# Fitting a nanobody to the strands and loops of a lipoprotein

A surface that mixes greasy side chains with exposed backbone poses two chemical problems at once. A binder has to cover the hydrophobic parts closely enough to exclude water, while offering hydrogen bonds to the polar groups it buries along the way. The target here, a lipoprotein, presents such a surface across its strands and loops, and the binder is a nanobody. Every structure and binding outcome below comes from computation rather than experiment.

Target sequence: MTHSTFSWKALLVTAALTLPTLAFAAEPAMTQNGLLVDHSGKTLYTFDKDADGKSVCKDQCATNWPPLKAESTDKSMGDWTVITRDDQTSQWAYKGKPVYTYKDDHKAGDKSGDGKGGAWHVIKP

Starting nanobody: DVQLVESGGGLVQAGGSLRLSCAASGFTFSSSNLYWGRQAPGKGREWVSGIFGESGGTAYASSVKGRFTISRDNAKNTLYLQMNNLKPEDTALYYCAKPVRGDGGRAGPGAEFYWGQGTQVTVSS

Backbone model:
Amino acid sequence: MTHSTFSWKALLVTAALTLPTLAFAAEPAMTQNGLLVDHSGKTLYTFDKDADGKSVCKDQCATNWPPLKAESTDKSMGDWTVITRDDQTSQWAYKGKPVYTYKDDHKAGDKSGDGKGGAWHVIKP
Amino acid sequence: DVQLVESGGGLVQAGGSLRLSCAASGFTFSSSNLYWGRQAPGKGREWVSGIFGESGGTAYASSVKGRFTISRDNAKNTLYLQMNNLKPEDTALYYCAKPVRGDGGRAGPGAEFYWGQGTQVTVSS
Repeated sequence: MTHSTFSWKALLVTAALTLPTLAFAAEPAMTQNGLLVDHSGKTLYTFDKDADGKSVCKDQCATNWPPLKAESTDKSMGDWTVITRDDQTSQWAYKGKPVYTYKDDHKAGDKSGDGKGGAWHVIKP
Repeated sequence: DVQLVESGGGLVQAGGSLRLSCAASGFTFSSSNLYWGRQAPGKGREWVSGIFGESGGTAYASSVKGRFTISRDNAKNTLYLQMNNLKPEDTALYYCAKPVRGDGGRAGPGAEFYWGQGTQVTVSS
């Protein structure tokens, strides 16, 4: 099976050349040390002022707390749903709550946003 | 060229264990985010576990947490997945993955990854 990597590249190339070629039905987060993180290891947060599955975190708020980006074609999966932001971009929500990262978390495991403004919280799944 | 070659799959009874290996080459192994994904018959590919760059932090999908352990041996450029207490729903083709872009980026939909050929794990009831 010396051609296994070539065969996989050929299958990916046959199905969708040189790019992420397969529909990815994975949850947008994983669990690290009891907390939800994105797939780069960045800690995920909810914002208490969000209500009814809608994000109120816009402009400078969204610059400081980047939304966990989804694509409009992403499908709900378990506790994860996709919401549409006011600017028509898509964001993941966990158990109905929009989800964010924090700009000042610079490495995997940072959680410097927890408790900020009394309204930002890490997520324990 | 990036190469990822999985091995260690097989047929195992429910409750059993397997250890998967992914031999890697063509990139700086110890500083890369590395992942295991899987694809069950008739389903999309999903993330299983990740190990993050220089920190070595680990993360898991909720379906495997407490049963699977990701690790790596930087001297051997090999990524491992220890799978314990296997269940029939763990039956899938298991792949290791490395982000195309060196920052690890966001691992969600639309992110580009190199994938291995996969190794089949079949769990009989």

Residues are numbered sequentially along each chain, not by an antibody scheme. In the starting model, the nanobody's framework residues R45, W47 and W115 gather around target F24. Target H39 is surrounded by binder W47 and by residues from all three CDRs, the variable loops: Y35, F52 and A107. Binder A59 rests on target M30, and binder Y60 pairs its backbone with that of target T31.

Each variant adds one mutation to the incumbent, the best design so far, and is compared with it.

## G to N at position 105

After G to N at position 105, the predicted affinity for the target is lower. In the incumbent, this CDR3 glycine makes a backbone hydrogen bond to target S40. With asparagine, the model cannot place the nanobody reliably, so there are no new contacts to read. A polar side chain may compete with the hydrogen bonds that arrange this loop. The starting design remains the incumbent.

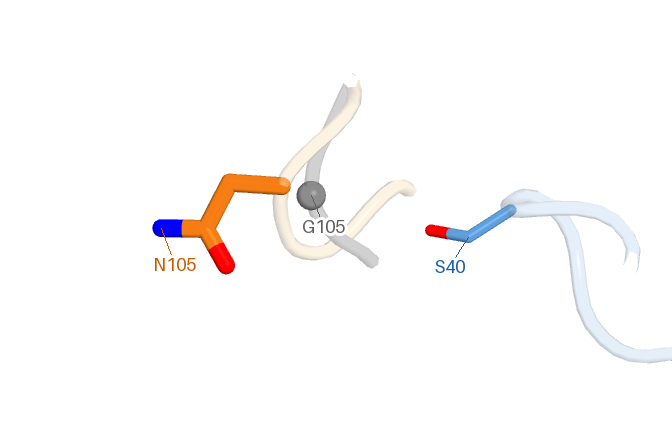
G to N at position 105 beside target S40, with the old side chain in gray, the new one in orange and target residues in blue. Only one of the repeated predictions is pictured each time, with dashes for its possible hydrogen bonds; only those that persist from model to model count as bonds in the text.

## A to Q at position 107

The A to Q mutation at position 107 is predicted to compromise affinity. Binder A107, also in CDR3, sets its methyl group against target H39, whereas the glutamine variant has no dependable pose. A long, polar side chain plausibly needs more room than this spot offers. Alanine stays.

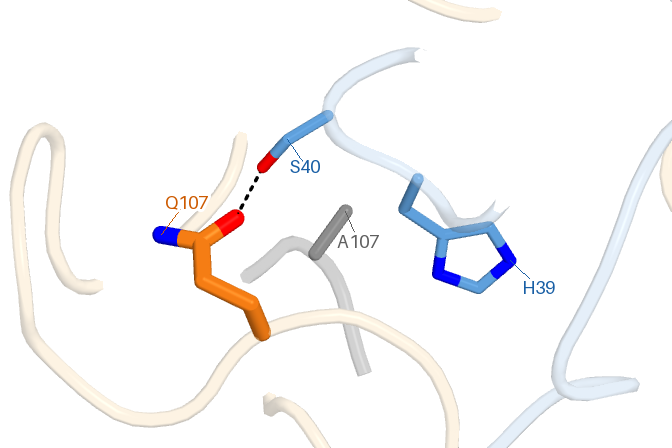
A to Q at position 107, with target H39 and S40.

## A to D at position 59

Per the model, A to D at position 59 probably lowers affinity. The CDR2 alanine lies against target M30, a nonpolar pairing, and with aspartate the placement of the binder becomes uncertain. A carboxylate is costly to strip of water, and methionine likely offers little in return. The mutation is dropped.

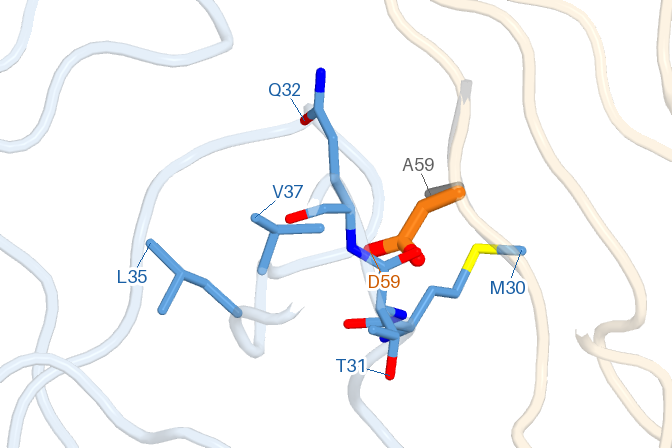
A to D at position 59, laid onto the incumbent's pose near target M30, T31, Q32, L35 and V37.

## F to Y at position 52

After F to Y at position 52, the computed affinity is lower. The CDR2 phenylalanine covers target H39, S40, G41 and A108. Tyrosine adds only a hydroxyl, yet no convincing complex emerges. In this version of the interface, that group may lack room or a well-placed partner. The incumbent keeps F52.

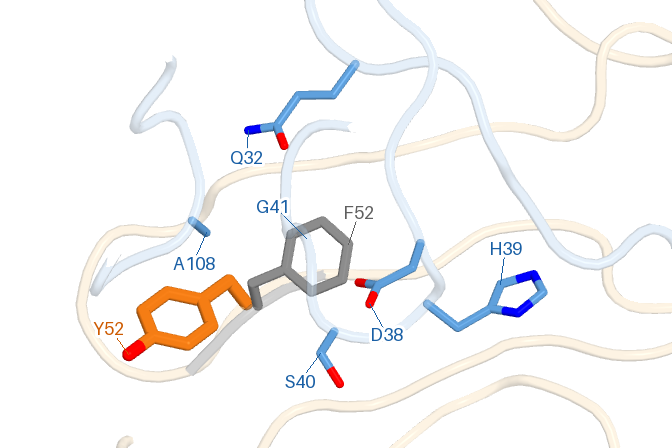
F to Y at position 52, laid onto the incumbent's pose among target Q32, D38, H39, S40, G41 and A108.

## A to L at position 107

The A to L mutation at position 107 compromises modelled affinity. Alanine's contact with target H39 gives way to an unresolved pose. Nonpolar leucine and polar glutamine both lose here, which suggests that size is the shared problem. The incumbent is unchanged.

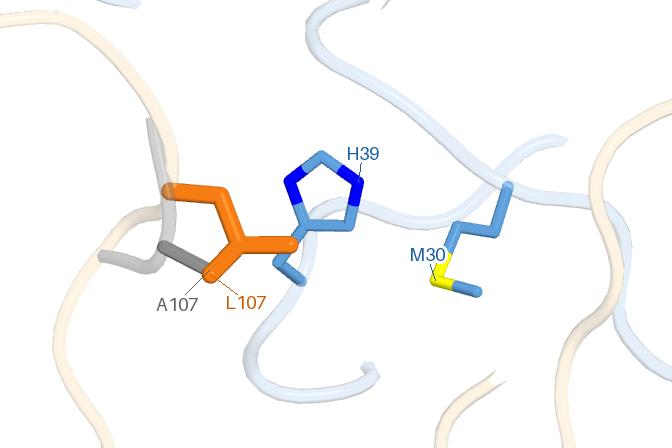
A to L at position 107, laid onto the incumbent's pose beside target M30 and H39.

## N to D at position 33

According to the model, N to D at position 33 probably lowers affinity. The binder's CDR1 asparagine only grazes target H39 and S40, and the aspartate variant cannot be positioned with confidence. The two side chains are nearly the same shape, so the added charge or the lost hydrogen bond donor may matter, but such faint contacts cannot settle it. Asparagine is retained.

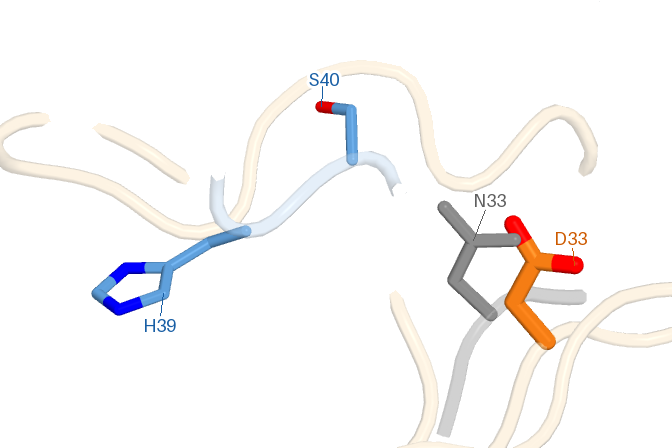
N to D at position 33, with target H39 and S40.

## G to A at position 57

After G to A at position 57, the expected affinity is lower. This CDR2 glycine sits just within reach of target Q32, and alanine leaves the binding geometry in doubt. Glycine can adopt backbone angles that strain other residues, so even a methyl group might distort the loop or crowd its approach. The mutation is set aside.

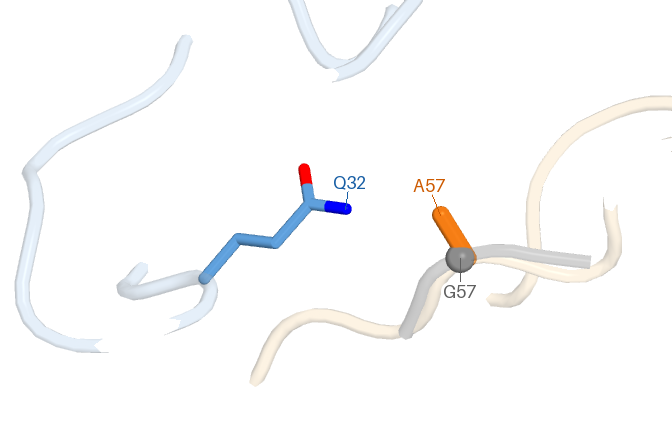
G to A at position 57, laid onto the incumbent's pose next to target Q32.

## G to V at position 105

The G to V mutation at position 105 spares predicted affinity, leaving it about the same. Glycine's backbone hydrogen bond to target S40 disappears, and valine finds no lasting partner, while binder A59 gains a contact with target Q32. Apparently neither the glycine nor its bond is indispensable. A tie leaves the incumbent in place.

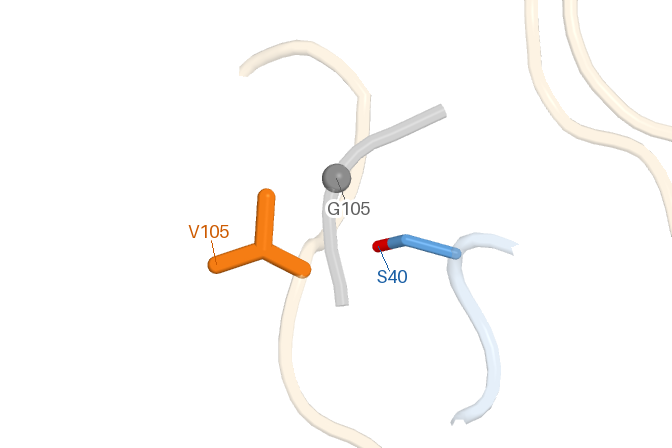
G to V at position 105, with target S40.

## E to R at position 112

Per the model, E to R at position 112 probably does not alter affinity. Neither the CDR3 glutamate nor the arginine holds a steady contact with the target, although the pose shifts. Tolerance of a full charge reversal suggests that this side chain contributes little to the interface. The mutation is not carried forward.

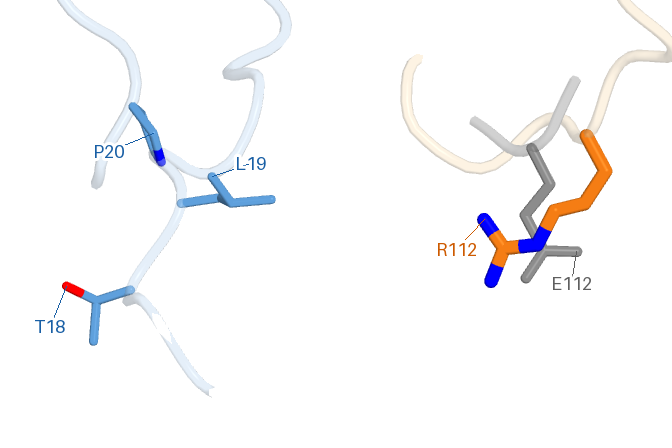
E to R at position 112, with target T18, L19 and P20.

## G to T at position 105

After G to T at position 105, the modelled affinity is lower. Where glycine's backbone bonds to target S40, threonine yields no trustworthy pose. Threonine is branched and sized much like the tolerated valine, so bulk alone is a poor explanation. It shares polarity with asparagine, and both may draw the loop into competing hydrogen bonds. G105 stays.

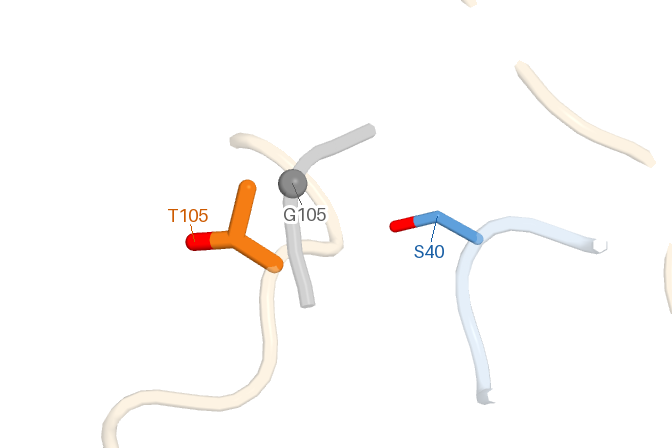
G to T at position 105, with target S40.

## A to S at position 59

The A to S mutation at position 59 is expected to compromise affinity. Alanine's methyl group meets target M30, but with a hydroxyl added, the model no longer settles on a complex. Together with the aspartate result, this suggests that the methionine prefers a nonpolar neighbor, even over a small, uncharged polar one. The starting design is still the incumbent.

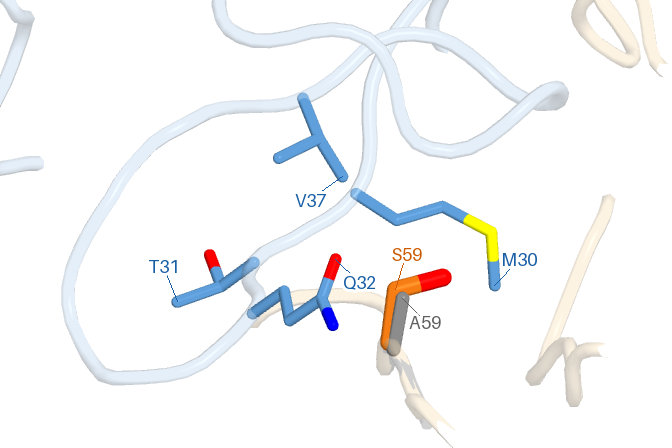
A to S at position 59, laid onto the incumbent's pose near target M30, T31, Q32 and V37.

## G to A at position 50

Per the model, G to A at position 50 probably boosts affinity by a large margin. The CDR2 glycine hardly reaches target M30, whereas alanine packs against it. The pose also shifts, and binder Q39 in the framework comes into contact with target L22.

The likely explanation is that the methyl group fills a gap beside the methionine, adding nonpolar contact with little bulk. Alanine also restricts the backbone more than glycine does, which may help seat the binder. This variant becomes the incumbent.

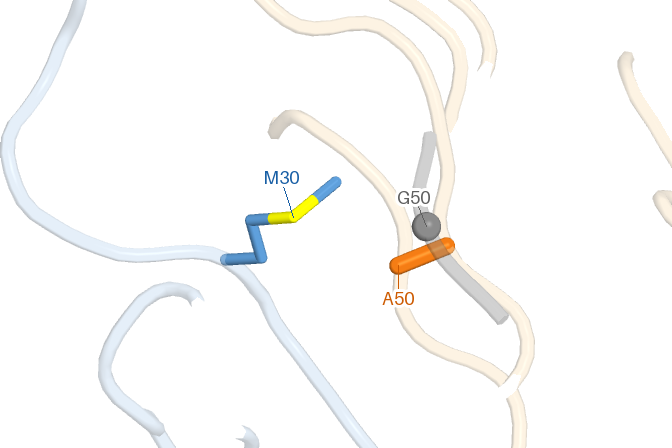
G to A at position 50, with target M30.

## Y to T at position 35

After Y to T at position 35, the predicted affinity is far lower. The CDR1 tyrosine hydrogen bonds to the backbone of target H39, and the threonine variant has no reliable placement. Threonine also carries a hydroxyl, but holds it close to its own backbone, presumably too far away to replace the one at the tip of a ring. The incumbent keeps Y35.

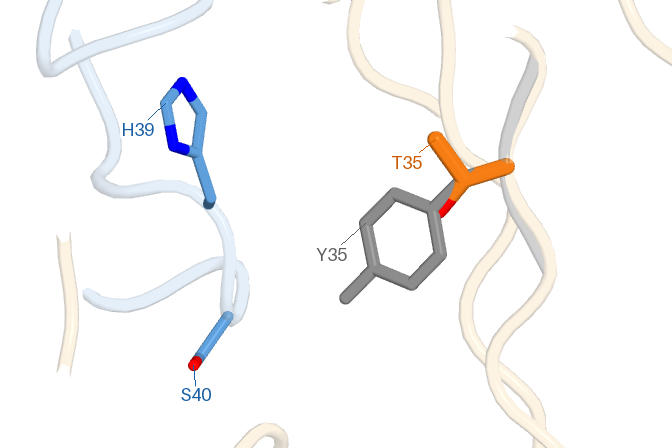
Y to T at position 35, laid onto the incumbent's pose beside target H39 and S40.

## G to S at position 108

The G to S mutation at position 108 boosts computed affinity. This CDR3 residue trades a glancing contact with target H39 for an equally light one with target E71. Elsewhere, binder E46 now rests on target A26, and binder Q39 loses its contact with target L22. These small exchanges do not clearly explain the gain, though serine may favor a useful loop shape. The variant, carrying A50 and S108, becomes the incumbent.

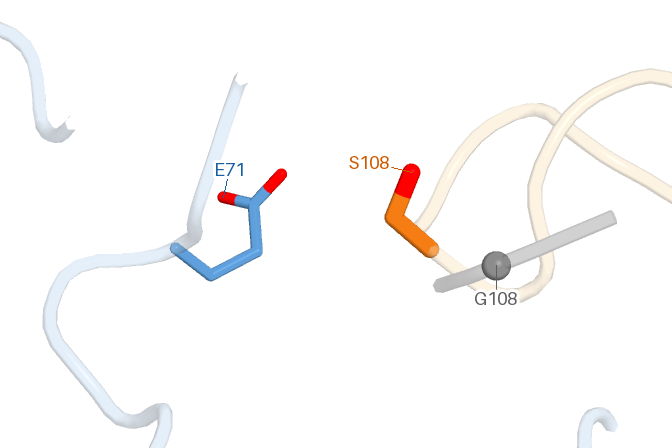
G to S at position 108 near target E71, with the previous binder laid onto the variant's pose.

## P to L at position 109

In the model, P to L at position 109 probably leaves affinity about the same. This CDR3 proline touches target D74 in the starting design, but has no persistent contact in the incumbent, and leucine makes none either. A hydrogen bond between binder S62 and target E27 is lost without an evident net cost. The incumbent stands.

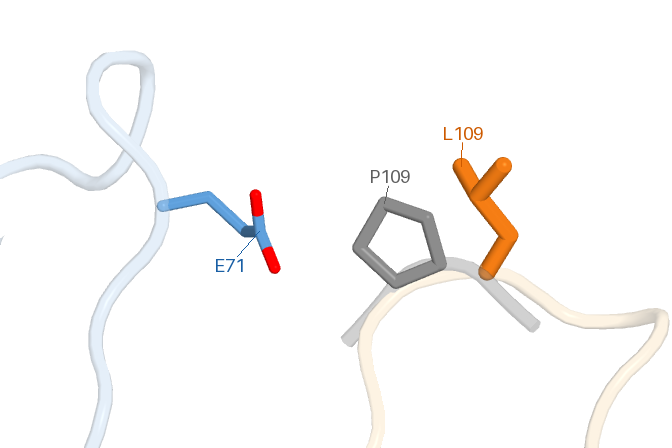
P to L at position 109, with target E71.

## T to P at position 58

After T to P at position 58, the predicted affinity is higher. The CDR2 threonine only brushes target T31 and Q32. With proline, the backbone at this position hydrogen bonds to target Q32, and so does that of binder G56, while the contact between binder E46 and target A26 is lost.

Proline has no backbone NH to donate, so its bond must use the carbonyl oxygen. Its ring probably helps indirectly, holding this stretch in a shape that presents the backbone to the glutamine. P58 joins A50 and S108 in the new incumbent.

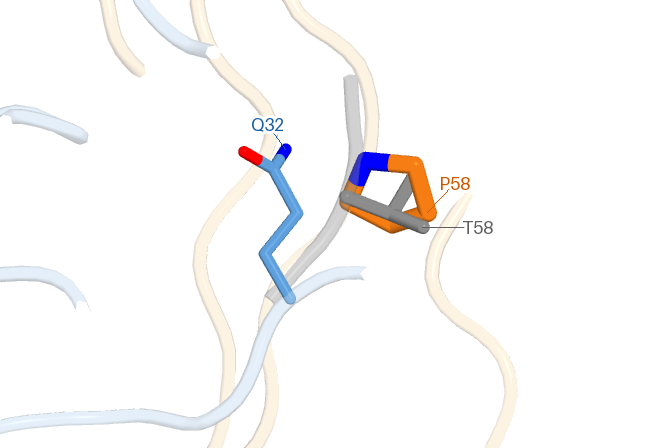
T to P at position 58, with target Q32.

## F to Q at position 52

The F to Q mutation at position 52 severely compromises modelled affinity. In the incumbent, phenylalanine spans target Q32, H39, S40, G41 and A108, of which glutamine keeps only A108. Binder W47 also loses its packing against target M30, and binder P58 loses its bond to target Q32. A new backbone hydrogen bond from binder G56 to target N33 does not make up the difference. The broad, flat ring seems both to cover the target's loop and to support neighboring contacts. F52 stays.

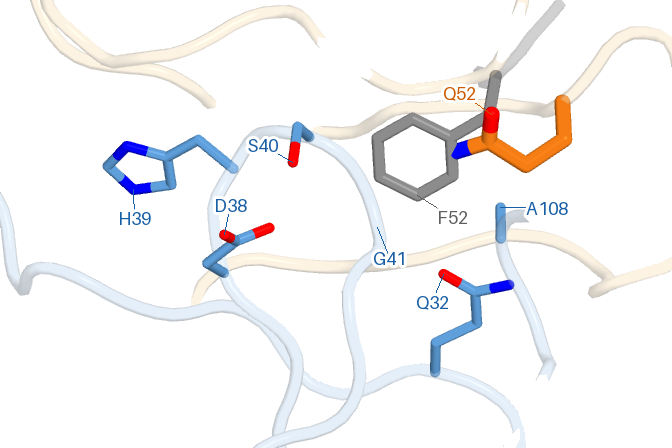
F to Q at position 52, with target Q32, D38, H39, S40, G41 and A108.

## F to Y at position 52, on the current incumbent

Per the model, F to Y at position 52 probably does not alter affinity in this background. Tyrosine preserves the ring's packing against target Q32, H39, S40, G41 and A108, and adds hydrogen bonds to the backbone of target H39 and G41. Binder E46 also regains its contact with target A26.

The new bonds may only repay the cost of taking the hydroxyl out of water. The same mutation loses in the starting design, so the intervening mutations appear to have changed what this position can accommodate. The incumbent is retained.

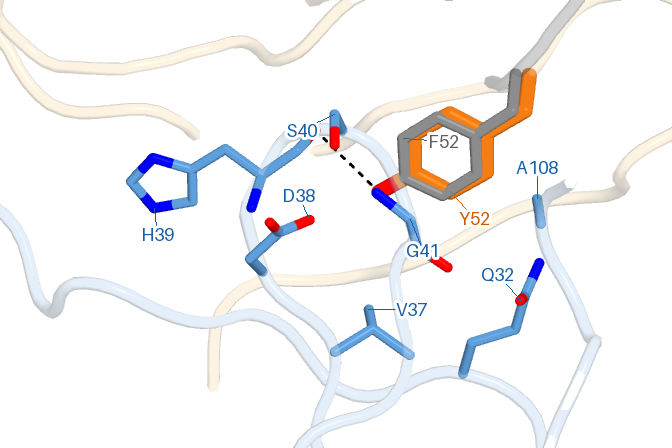
F to Y at position 52, with target Q32, V37, D38, H39, S40, G41 and A108.

## The resulting design

The best design overall combines G to A at position 50, T to P at position 58 and G to S at position 108. Its predicted affinity is far higher than that of the start, and its interface is modelled with confidence.

Final nanobody: DVQLVESGGGLVQAGGSLRLSCAASGFTFSSSNLYWGRQAPGKGREWVSAIFGESGGPAYASSVKGRFTISRDNAKNTLYLQMNNLKPEDTALYYCAKPVRGDGGRASPGAEFYWGQGTQVTVSS

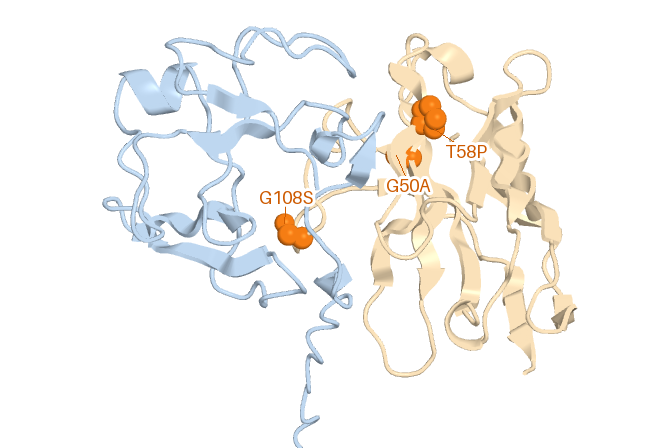
The whole final complex, with the target in pale blue, the binder in pale orange and the side chains that differ from the start as orange spheres.

## What this target wants from a binder

Around the target's H39 loop, the predictions favor aromatic residues with a small neighbor. Binder position 35 wants tyrosine, which reaches the target backbone, and position 52 wants a ring, with phenylalanine suiting both backgrounds tested and tyrosine only the later one. Position 107 does better with alanine than with glutamine or leucine.

At target M30, the predictions favor small nonpolar side chains, with alanines at binder positions 50 and 59 alongside W47. Target T31 and Q32 are met largely by binder backbone, from Y60 and from G56, G57 and P58, where glycine at 57 and proline at 58 are the preferred choices. Serine is favored over glycine at binder position 108, for reasons that remain unclear. Binder R45, W47 and W115 cover target F24 in both the starting and final models, although no variant tests them.

The changes to avoid, by these predictions, are loss of the ring at binder position 35 or 52, added bulk at 57 or 107, polar side chains at 59 or 105, and aspartate at 33.